# Swapping residues in a minibinder against an archaeal dehydrogenase domain protein

The target is an archaeal UDP-glucose/GDP-mannose dehydrogenase C-terminal domain-containing protein.

Target sequence: MDVNDRQAHRAVELLRRHVELDGARVAVLGLAFKPQTDDVRNSRALDVIRLLDERGADVVAYDPEATENARRALDIDVEYADSAQDAVEDAAGIVIATDWDEFEGIDASGAVVVDGRRVEVRNAEVYEGLCW

Starting binder sequence: SKHIKRLGGLLLRRYAFLKKLDPKAAKELKPLLDEYLKHFDDVMEHAGDPLKERKKRNKKIYKAYRKARKAIDKAAKAAA

Computed backbone of the complex, before any changes:
């Protein structure tokens, strides 16, 4: 198990403490390895998406640049949102995997947030931070 | 799932609010609410199905939910 796999499992385990994943909508914000690229190689987000899908979550994803590369790399039926706020709308859980500037100040609307990148969010029911 | 049930409650409250503001708009949007409710019943009746089949139903209910919510919210904003 590599470092990205361990970190993805940890993010999903933190989310599971607060959210029944089977049947829940979970938003994943950020698909690129880092901001200002469309590169998804070694992206923890893709591993998180695979784990969530295995557990029966309905995943919606958003990234400003990397959506097409992520769609190619995943063989999972994932919804891709038009904006970060659209992705998080009506989500039970939110995972922040890449720290795009536009994610600052997102309204979590009472969702549980697991944040690998120290993005400031508003109105989270629970906020769990990771160091990715 | 608990989350699907919660969203259903919120959608019904949104619809009831629209019905008080603009009964004609609510009548026009009732089919979207009814489609969501049909998928909700389907999910609940088949909760024991294998994961692959449950995921397919979950995608349908979330799609129907978002369509209904967006239409209802738009109509409520227009009526306000």
């Amino acid at each position: 198990m590599d470092v990205n796999d361990r970190q993805a499992h940890r993010a999903v385990e933190l989310l599971r403490r607060h959210v029944e994943l089977d049947g829940a909508r979970v938003a994943v914000l950020g698909l690129a390895f880092k901001p200002q690229t469309d590169d998804v190689r070694n992206s923890r987000a893709l591993d998180v998406i695979r784990l969530l899908d295995e557990r029966g979550a309905d995943v919606v994803a958003y990234d400003p640049e990397a959506t097409e590369n992520a769609r190619r790399a995943l063989d999972i039926d994932v919804e891709y949102a038009d904006s970060a706020q659209d992705a998080v709308e009506d989500a039970a859980g939110i995972v922040i995997a890449t720290d795009w500037d536009e994610f600052e100040g997102i309204d979590a609307s009472g969702a549980v947030v697991v944040d690998g990148r120290r993005v400031e969010v508003r109105n989270a029911e629970v906020y769990e931070g990771l160091c990715w | 799932s608990k989350h699907i049930k919660r969203l259903g409650g919120l959608l019904l409250r949104r619809y009831a609010f629209l019905k008080k503001l603009d009964p004609k708009a609510a009548k026009e949007l009732k089919p979207l609410l009814d489609e969501y409710l049909k998928h909700f019943d389907d999910v609940m009746e088949h909760a024991g199905d294998p994961l692959k089949e449950r995921k397919k139903r979950n995608k349908k209910i979330y799609k129907a939910y978002r369509k209904a919510r967006k239409a209802i919210d738009k109509a409520a904003k227009a009526a306000a």

All structures and binding outcomes here are computed predictions, untested by experiment.

## Round 1: Y62L+R66G

Compared with the starting design, our first reference, Y62L+R66G produces looser predicted binding. Both positions lie in binder helix 3. Y62 hydrogen-bonds to the backbone of target G23 and R25 and rests against R25 and D58, whereas leucine keeps only the D58 contact. Glycine gives up R66's salt bridges to target E79 and D86. Either loss could be responsible, and new contacts elsewhere do not compensate.

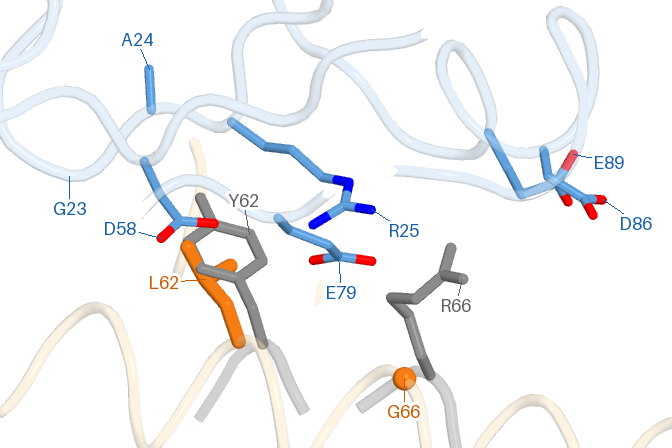
Y62L+R66G, with old side chains in gray, new ones in orange and target residues, including R25, D58, E79 and D86, in blue. The close-ups each come from a single predicted structure, whose polar contacts are dashed; the description keeps to bonds found in a majority of the models.

## Round 2: Y62M

With Y62M in place, the binder is predicted to match the reference. Methionine lacks tyrosine's hydroxyl and loses the backbone hydrogen bonds, but still lies against target R25 and D58. Binder R66 meanwhile trades target E79 for R25 and the E89 backbone. The tyrosine's hydrogen bonds thus seem replaceable, but a tie leaves the reference unchanged.

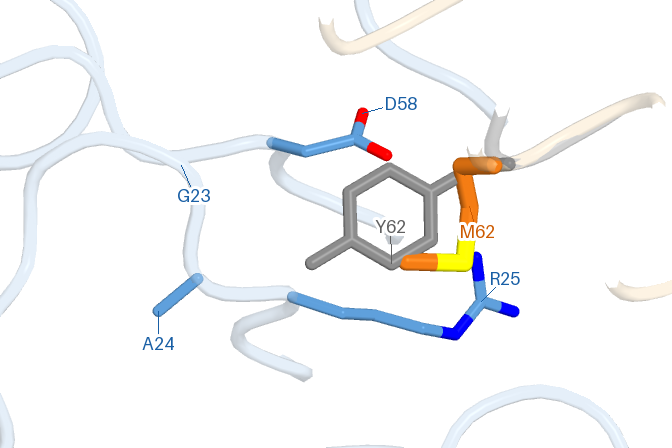
Y62M beside target G23, A24, R25 and D58.

## Round 3: K55L+R69L

Under K55L+R69L, predicted affinity for the target drops sharply. In the reference, these helix 3 residues form salt bridges, K55 with target D53 and R69 with target D90. Leucine has no charge to offer an acid, and the variant cannot be placed reliably on the target. Lost charge pairing is a plausible cause, though we cannot divide the blame between the swaps.

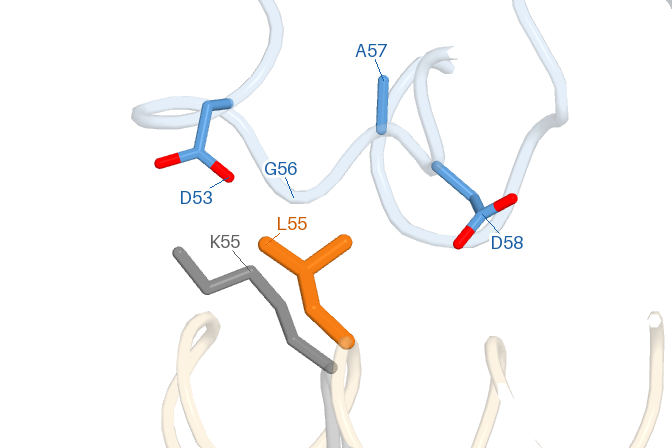
K55L near target D53 and G56, with the variant laid onto the earlier design's pose.

## Round 4: G8H

G8H gives tighter predicted binding than the reference. Neither residue at this helix 1 position makes lasting contact with the target, and the only addition is distant, with binder R69 settling against target E89. Replacing flexible glycine may steady the helix, but the contacts offer no clear explanation. G8H is carried into the new reference.

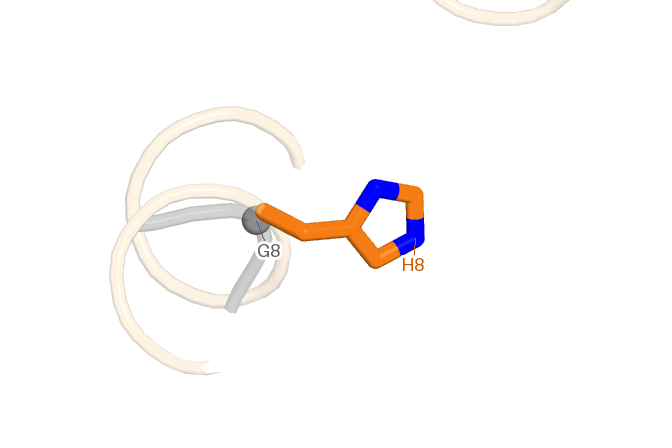
G8H, with no target residue near enough to draw.

## Round 5: Y65H

With Y65H, the binder is expected to underperform the reference. Y65, in helix 3, both leans on target D90 and hydrogen-bonds to it, while the shorter histidine only grazes that residue. Binder K59 also switches its salt bridge from target D58 to D77. Tyrosine's reach toward D90 probably matters, and Y65 stays.

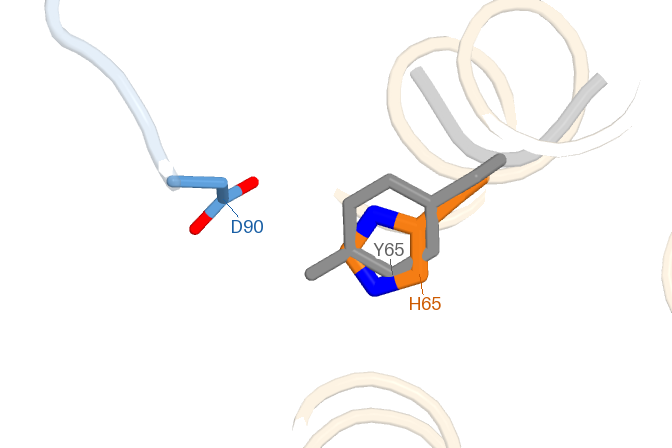
Y65H beside target D90.

## Round 6: K59E

Under K59E, modelled affinity falls steeply. This helix 3 lysine forms a salt bridge with target D58 and lies against target D77, hydrogen-bonding to its backbone. Glutamate loses all of this and puts a negative charge near D77. The likely lesson is that reversing a charge costs twice, by removing attraction and adding repulsion.

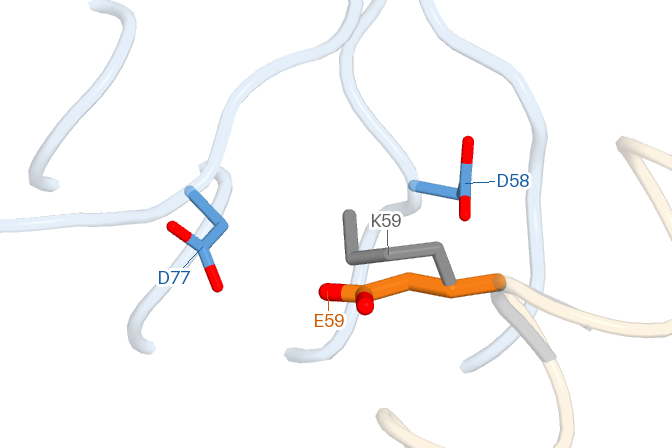
K59E with target D58 and D77.

## Round 7: R69D

Relative to the reference, R69D loosens predicted binding. The helix 3 arginine rests on target E89 and pairs with target D90, so aspartate lands beside acids that should repel it. Neighbouring binder residues suffer too: Y65 loses its hydrogen bond to target D90, and R66 its bond to the target D86 backbone.

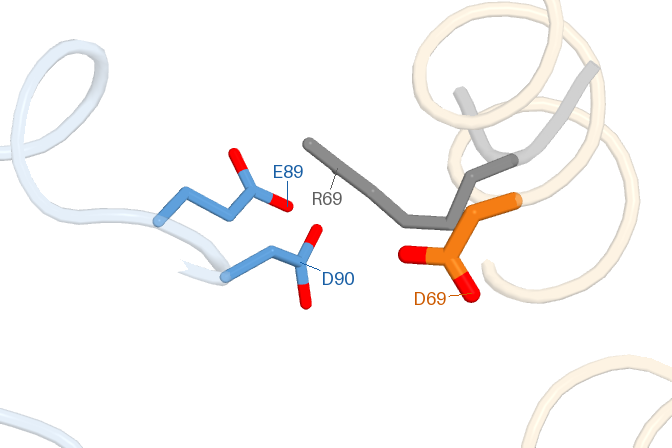
R69D beside target E89 and D90.

## Round 8: K2R+I61N

Carrying K2R+I61N, the binder is predicted to outperform the reference. Position 2, in helix 1, only brushes target E20 before and after, and position 61, in helix 3, has no stable target contact either way. The differences appear elsewhere. Binder I4 now meets target G23, binder S1 loses its hydrogen bond to G23, and binder Y62 shifts its hydrogen bonding from the target's G23 and R25 backbone to D90.

A small reseating of the binder may explain the gain, but neither swap can claim it alone. Both join G8H in the reference.

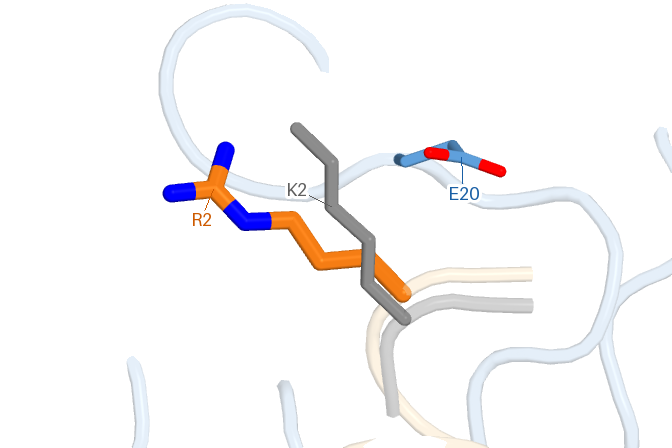
K2R near target E20.

## Round 9: L51M

Under L51M, computed affinity holds steady. L51, in helix 3, skims target D22, D53, E54 and G56, while methionine sits more firmly against target R55 and G56. Closer contact brings no evident benefit here, and the swap is not kept.

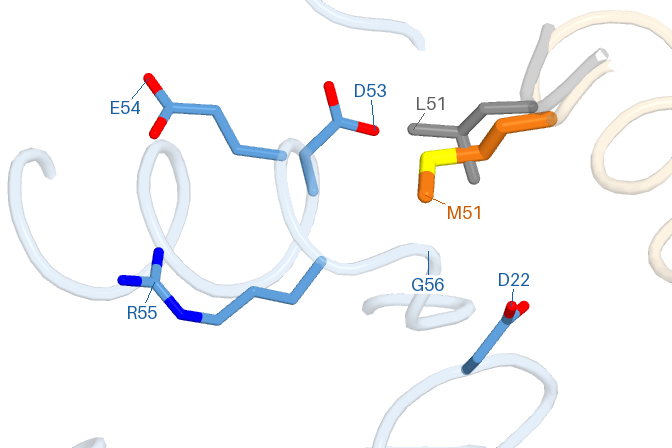
L51M among target D22, D53, E54, R55 and G56.

## Round 10: Y62M

Against the present reference, Y62M produces tighter predicted binding. Methionine stays against target R25 and gives up tyrosine's contacts with target D90. Binder H3 gains contact with target A91, while binder R66 leaves target E79, settles against R25 and hydrogen-bonds to the target D86 backbone.

The same swap is neutral in round 2, but there it removes hydrogen bonds to the target backbone that this reference already lacks. That may be why its value changes with the background. M62 is carried forward.

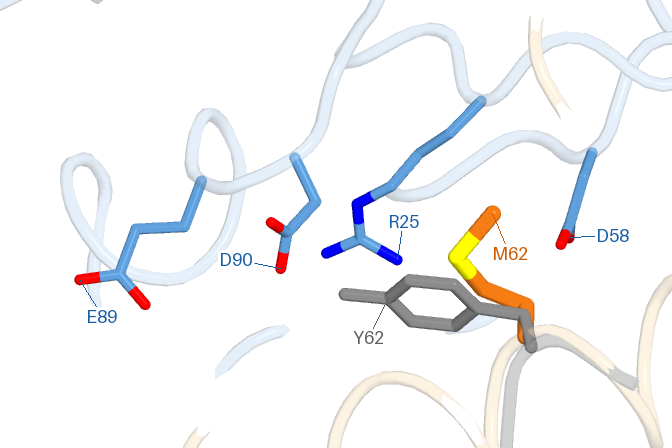
Y62M with target R25, D58, E89 and D90.

## Round 11: I4H+R66K

With I4H+R66K in place, the binder falls far below the reference in predicted binding. In helix 1, H4 keeps isoleucine's contact with target G23 and adds a hydrogen bond to its backbone, but binder S1 and H3 lose contacts. R66 pairs with target D86 and D90, bonds to the D86 and E89 backbone, and rests on R25. Lysine exchanges these for a salt bridge to target E79, while remaining near the positive R25.

Its single amino group probably cannot reproduce the network of arginine's broad guanidinium group, although I4H may share the blame.

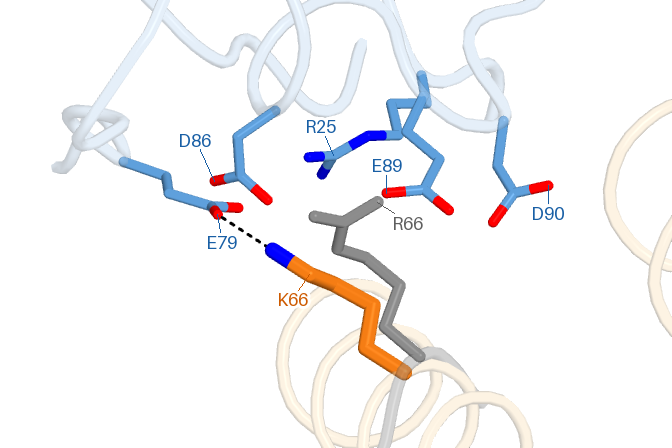
R66K among target R25, E79, D86, E89 and D90.

## Round 12: K55T+R66D

Under K55T+R66D, expected affinity plunges. Threonine cannot replace K55's salt bridge to target D53, and aspartate reverses the charge that R66 presents to target D86 and D90. No dependable bound arrangement emerges, so this reasoning rests on the old contacts and cannot separate the swaps.

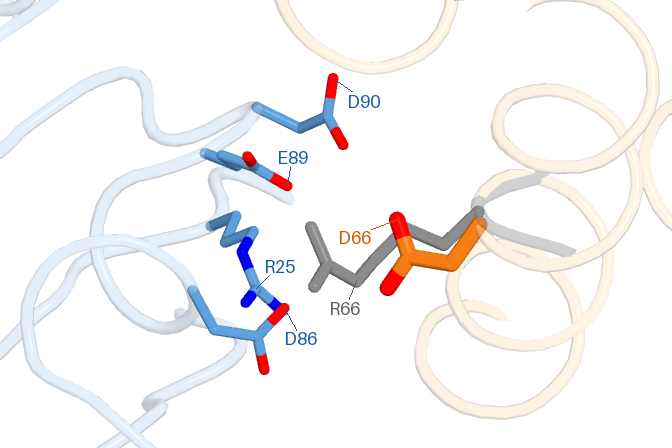
R66D near target R25, D86, E89 and D90, with the variant overlaid on the earlier design's pose.

## Round 13: L51M

L51M, compared with the reference that now carries M62, gives equivalent predicted binding. Methionine again replaces leucine's glancing contacts with packing against target R55 and G56, while binder H3 slips off target A91. Either hydrophobic side chain seems acceptable, and L51 remains.

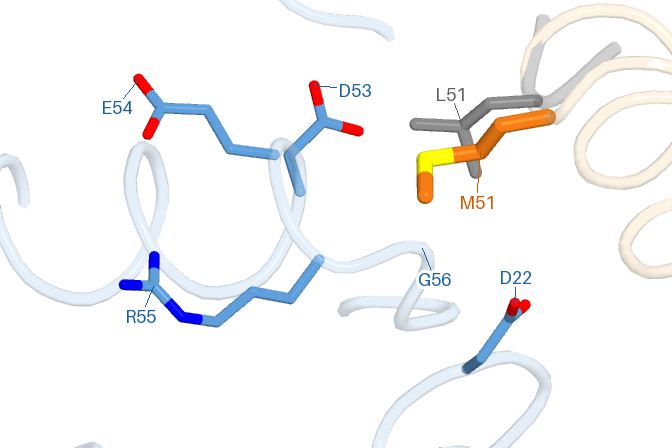
L51M near target D22, E54, R55 and G56.

## Round 14: N58K

With N58K, the binder is predicted to underperform the reference by a wide margin. Binder N58, in helix 3, lightly touches target D22, G23 and D58. A positive charge looks well suited to those acids, yet the variant finds no convincing position on the target. The longer side chain may not fit, but there are no reliable new contacts to confirm this.

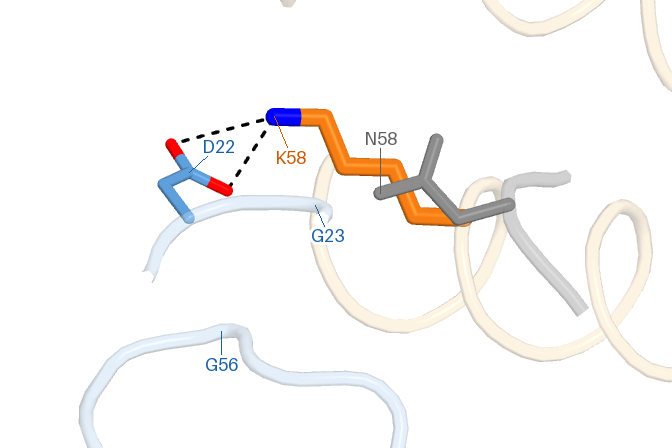
N58K near target D22, G23 and G56.

## Round 15: L51E

Under L51E, predicted affinity goes down sharply. Leucine grazes target D22, E54 and G56, and glutamate just as lightly meets target E54, R55 and G56, so the contacts hardly explain the drop. Since methionine is tolerated, one reasonable inference is that negative charge is unwelcome near this largely acidic patch.

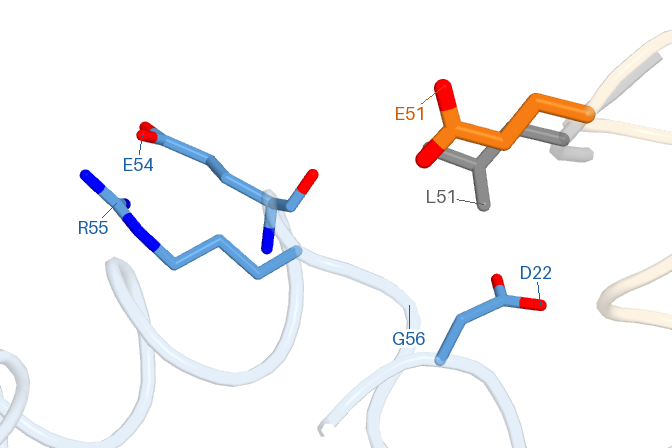
L51E beside target D22, E54, R55 and G56.

## Round 16: K5R

K5R leaves modelled binding about equal to that of the reference. Neither side chain at this helix 1 position engages the target steadily, and the charge is preserved. Binder H3 loses touch with target A91 at no apparent cost. The reference keeps K5.

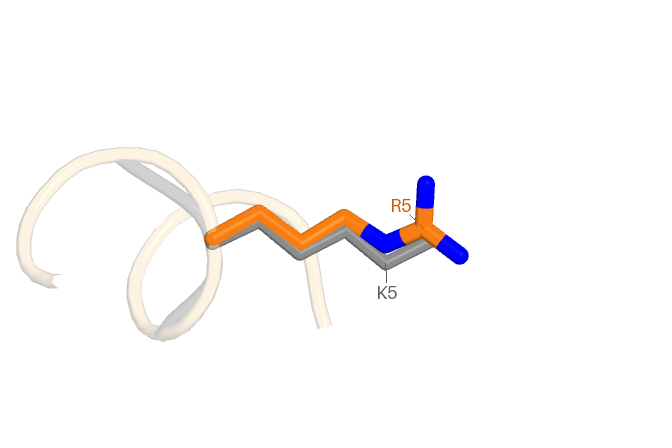
K5R, with no target residue close enough to show.

## Round 17: R66D

With R66D alone, the binder is expected to trail far behind the reference. Aspartate gains a salt bridge to target R25, but abandons arginine's network with target D86, E89 and D90 and sits near D90's negative charge. Binder M62 also loses its packing against R25, and binder R69 its packing against D90. Arginine's closeness to the like-charged R25 appears a price worth paying for access to the surrounding acids.

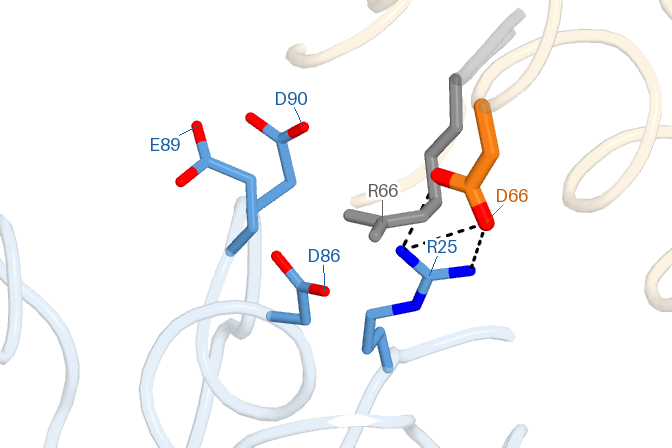
R66D among target R25, D86, E89 and D90.

## Round 18: N58R

Under N58R, computed affinity declines steeply. Where asparagine makes only faint contact, arginine forms salt bridges with target D22 and D58, presses on G23 and hydrogen-bonds to the G56 backbone. However, binder I4 loses target G23, and binder K59 exchanges its bridge to target D58 and its bond to the D77 backbone for a D77 salt bridge.

Together with N58K, this suggests that a long, positive side chain here disturbs the existing fit, however attractive its own contacts look.

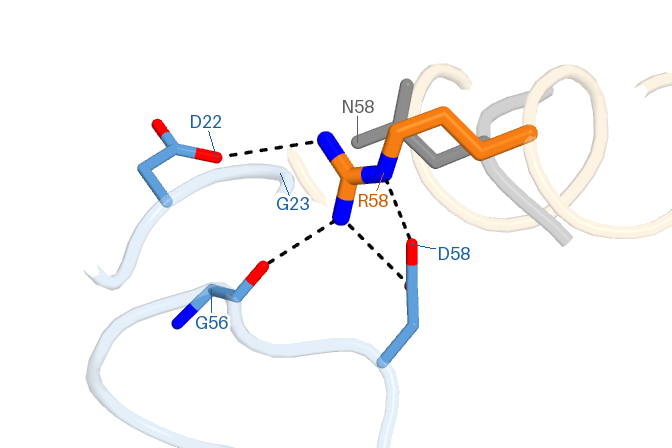
N58R with target D22, G23, G56 and D58.

## The final design: K2R+G8H+I61N+Y62M

The best design is the reference established in round 10, which is predicted to bind far better than the start and has a confidently modelled interface.

Final binder sequence: SRHIKRLHGLLLRRYAFLKKLDPKAAKELKPLLDEYLKHFDDVMEHAGDPLKERKKRNKKNMKAYRKARKAIDKAAKAAA

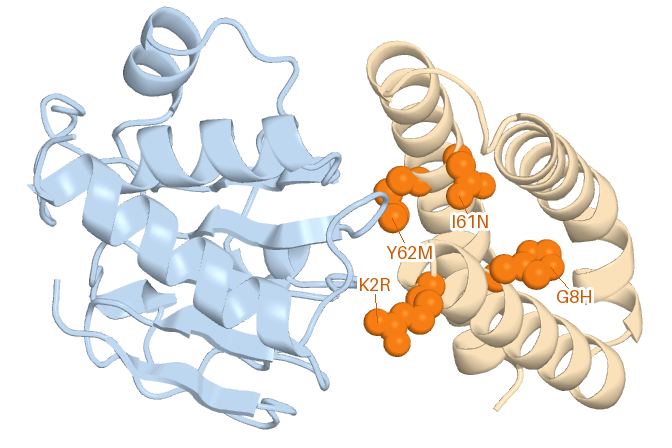
The final complex, with the target in pale blue, the binder in pale orange and the side chains that differ from the start as orange spheres.

## What this target wants from a binder

The predictions favor a positively charged face on binder helix 3, matched to the target's acids. Binder R54 pairs with target D22, K55 with D53, K59 with D58, R66 with D86 and D90, R69 with E89 and D90, and K70 with D86. Single swaps support positive charge at binder positions 59, 66 and 69. K55 is changed only in combination, and R54 and K70 are untested.

Among these charges, the models prefer tyrosine at binder position 65, reaching target D90, and, in the final background, methionine at 62, lying against target R25. The binder's N-terminal end completes the interface: S1 and I4 meet target G23, R2 pairs with target E20, H3 nestles against target A24, R25, A91 and A92, and L7 touches target D90. Swaps with little direct contact can also help, as G8H and K2R+I61N suggest.

The predictions disfavor acidic side chains at binder positions 51, 59, 66 and 69, and long basic ones at 58. They favor keeping leucine or methionine at 51 and the compact asparagine at 58, even though a larger residue there can add salt bridges.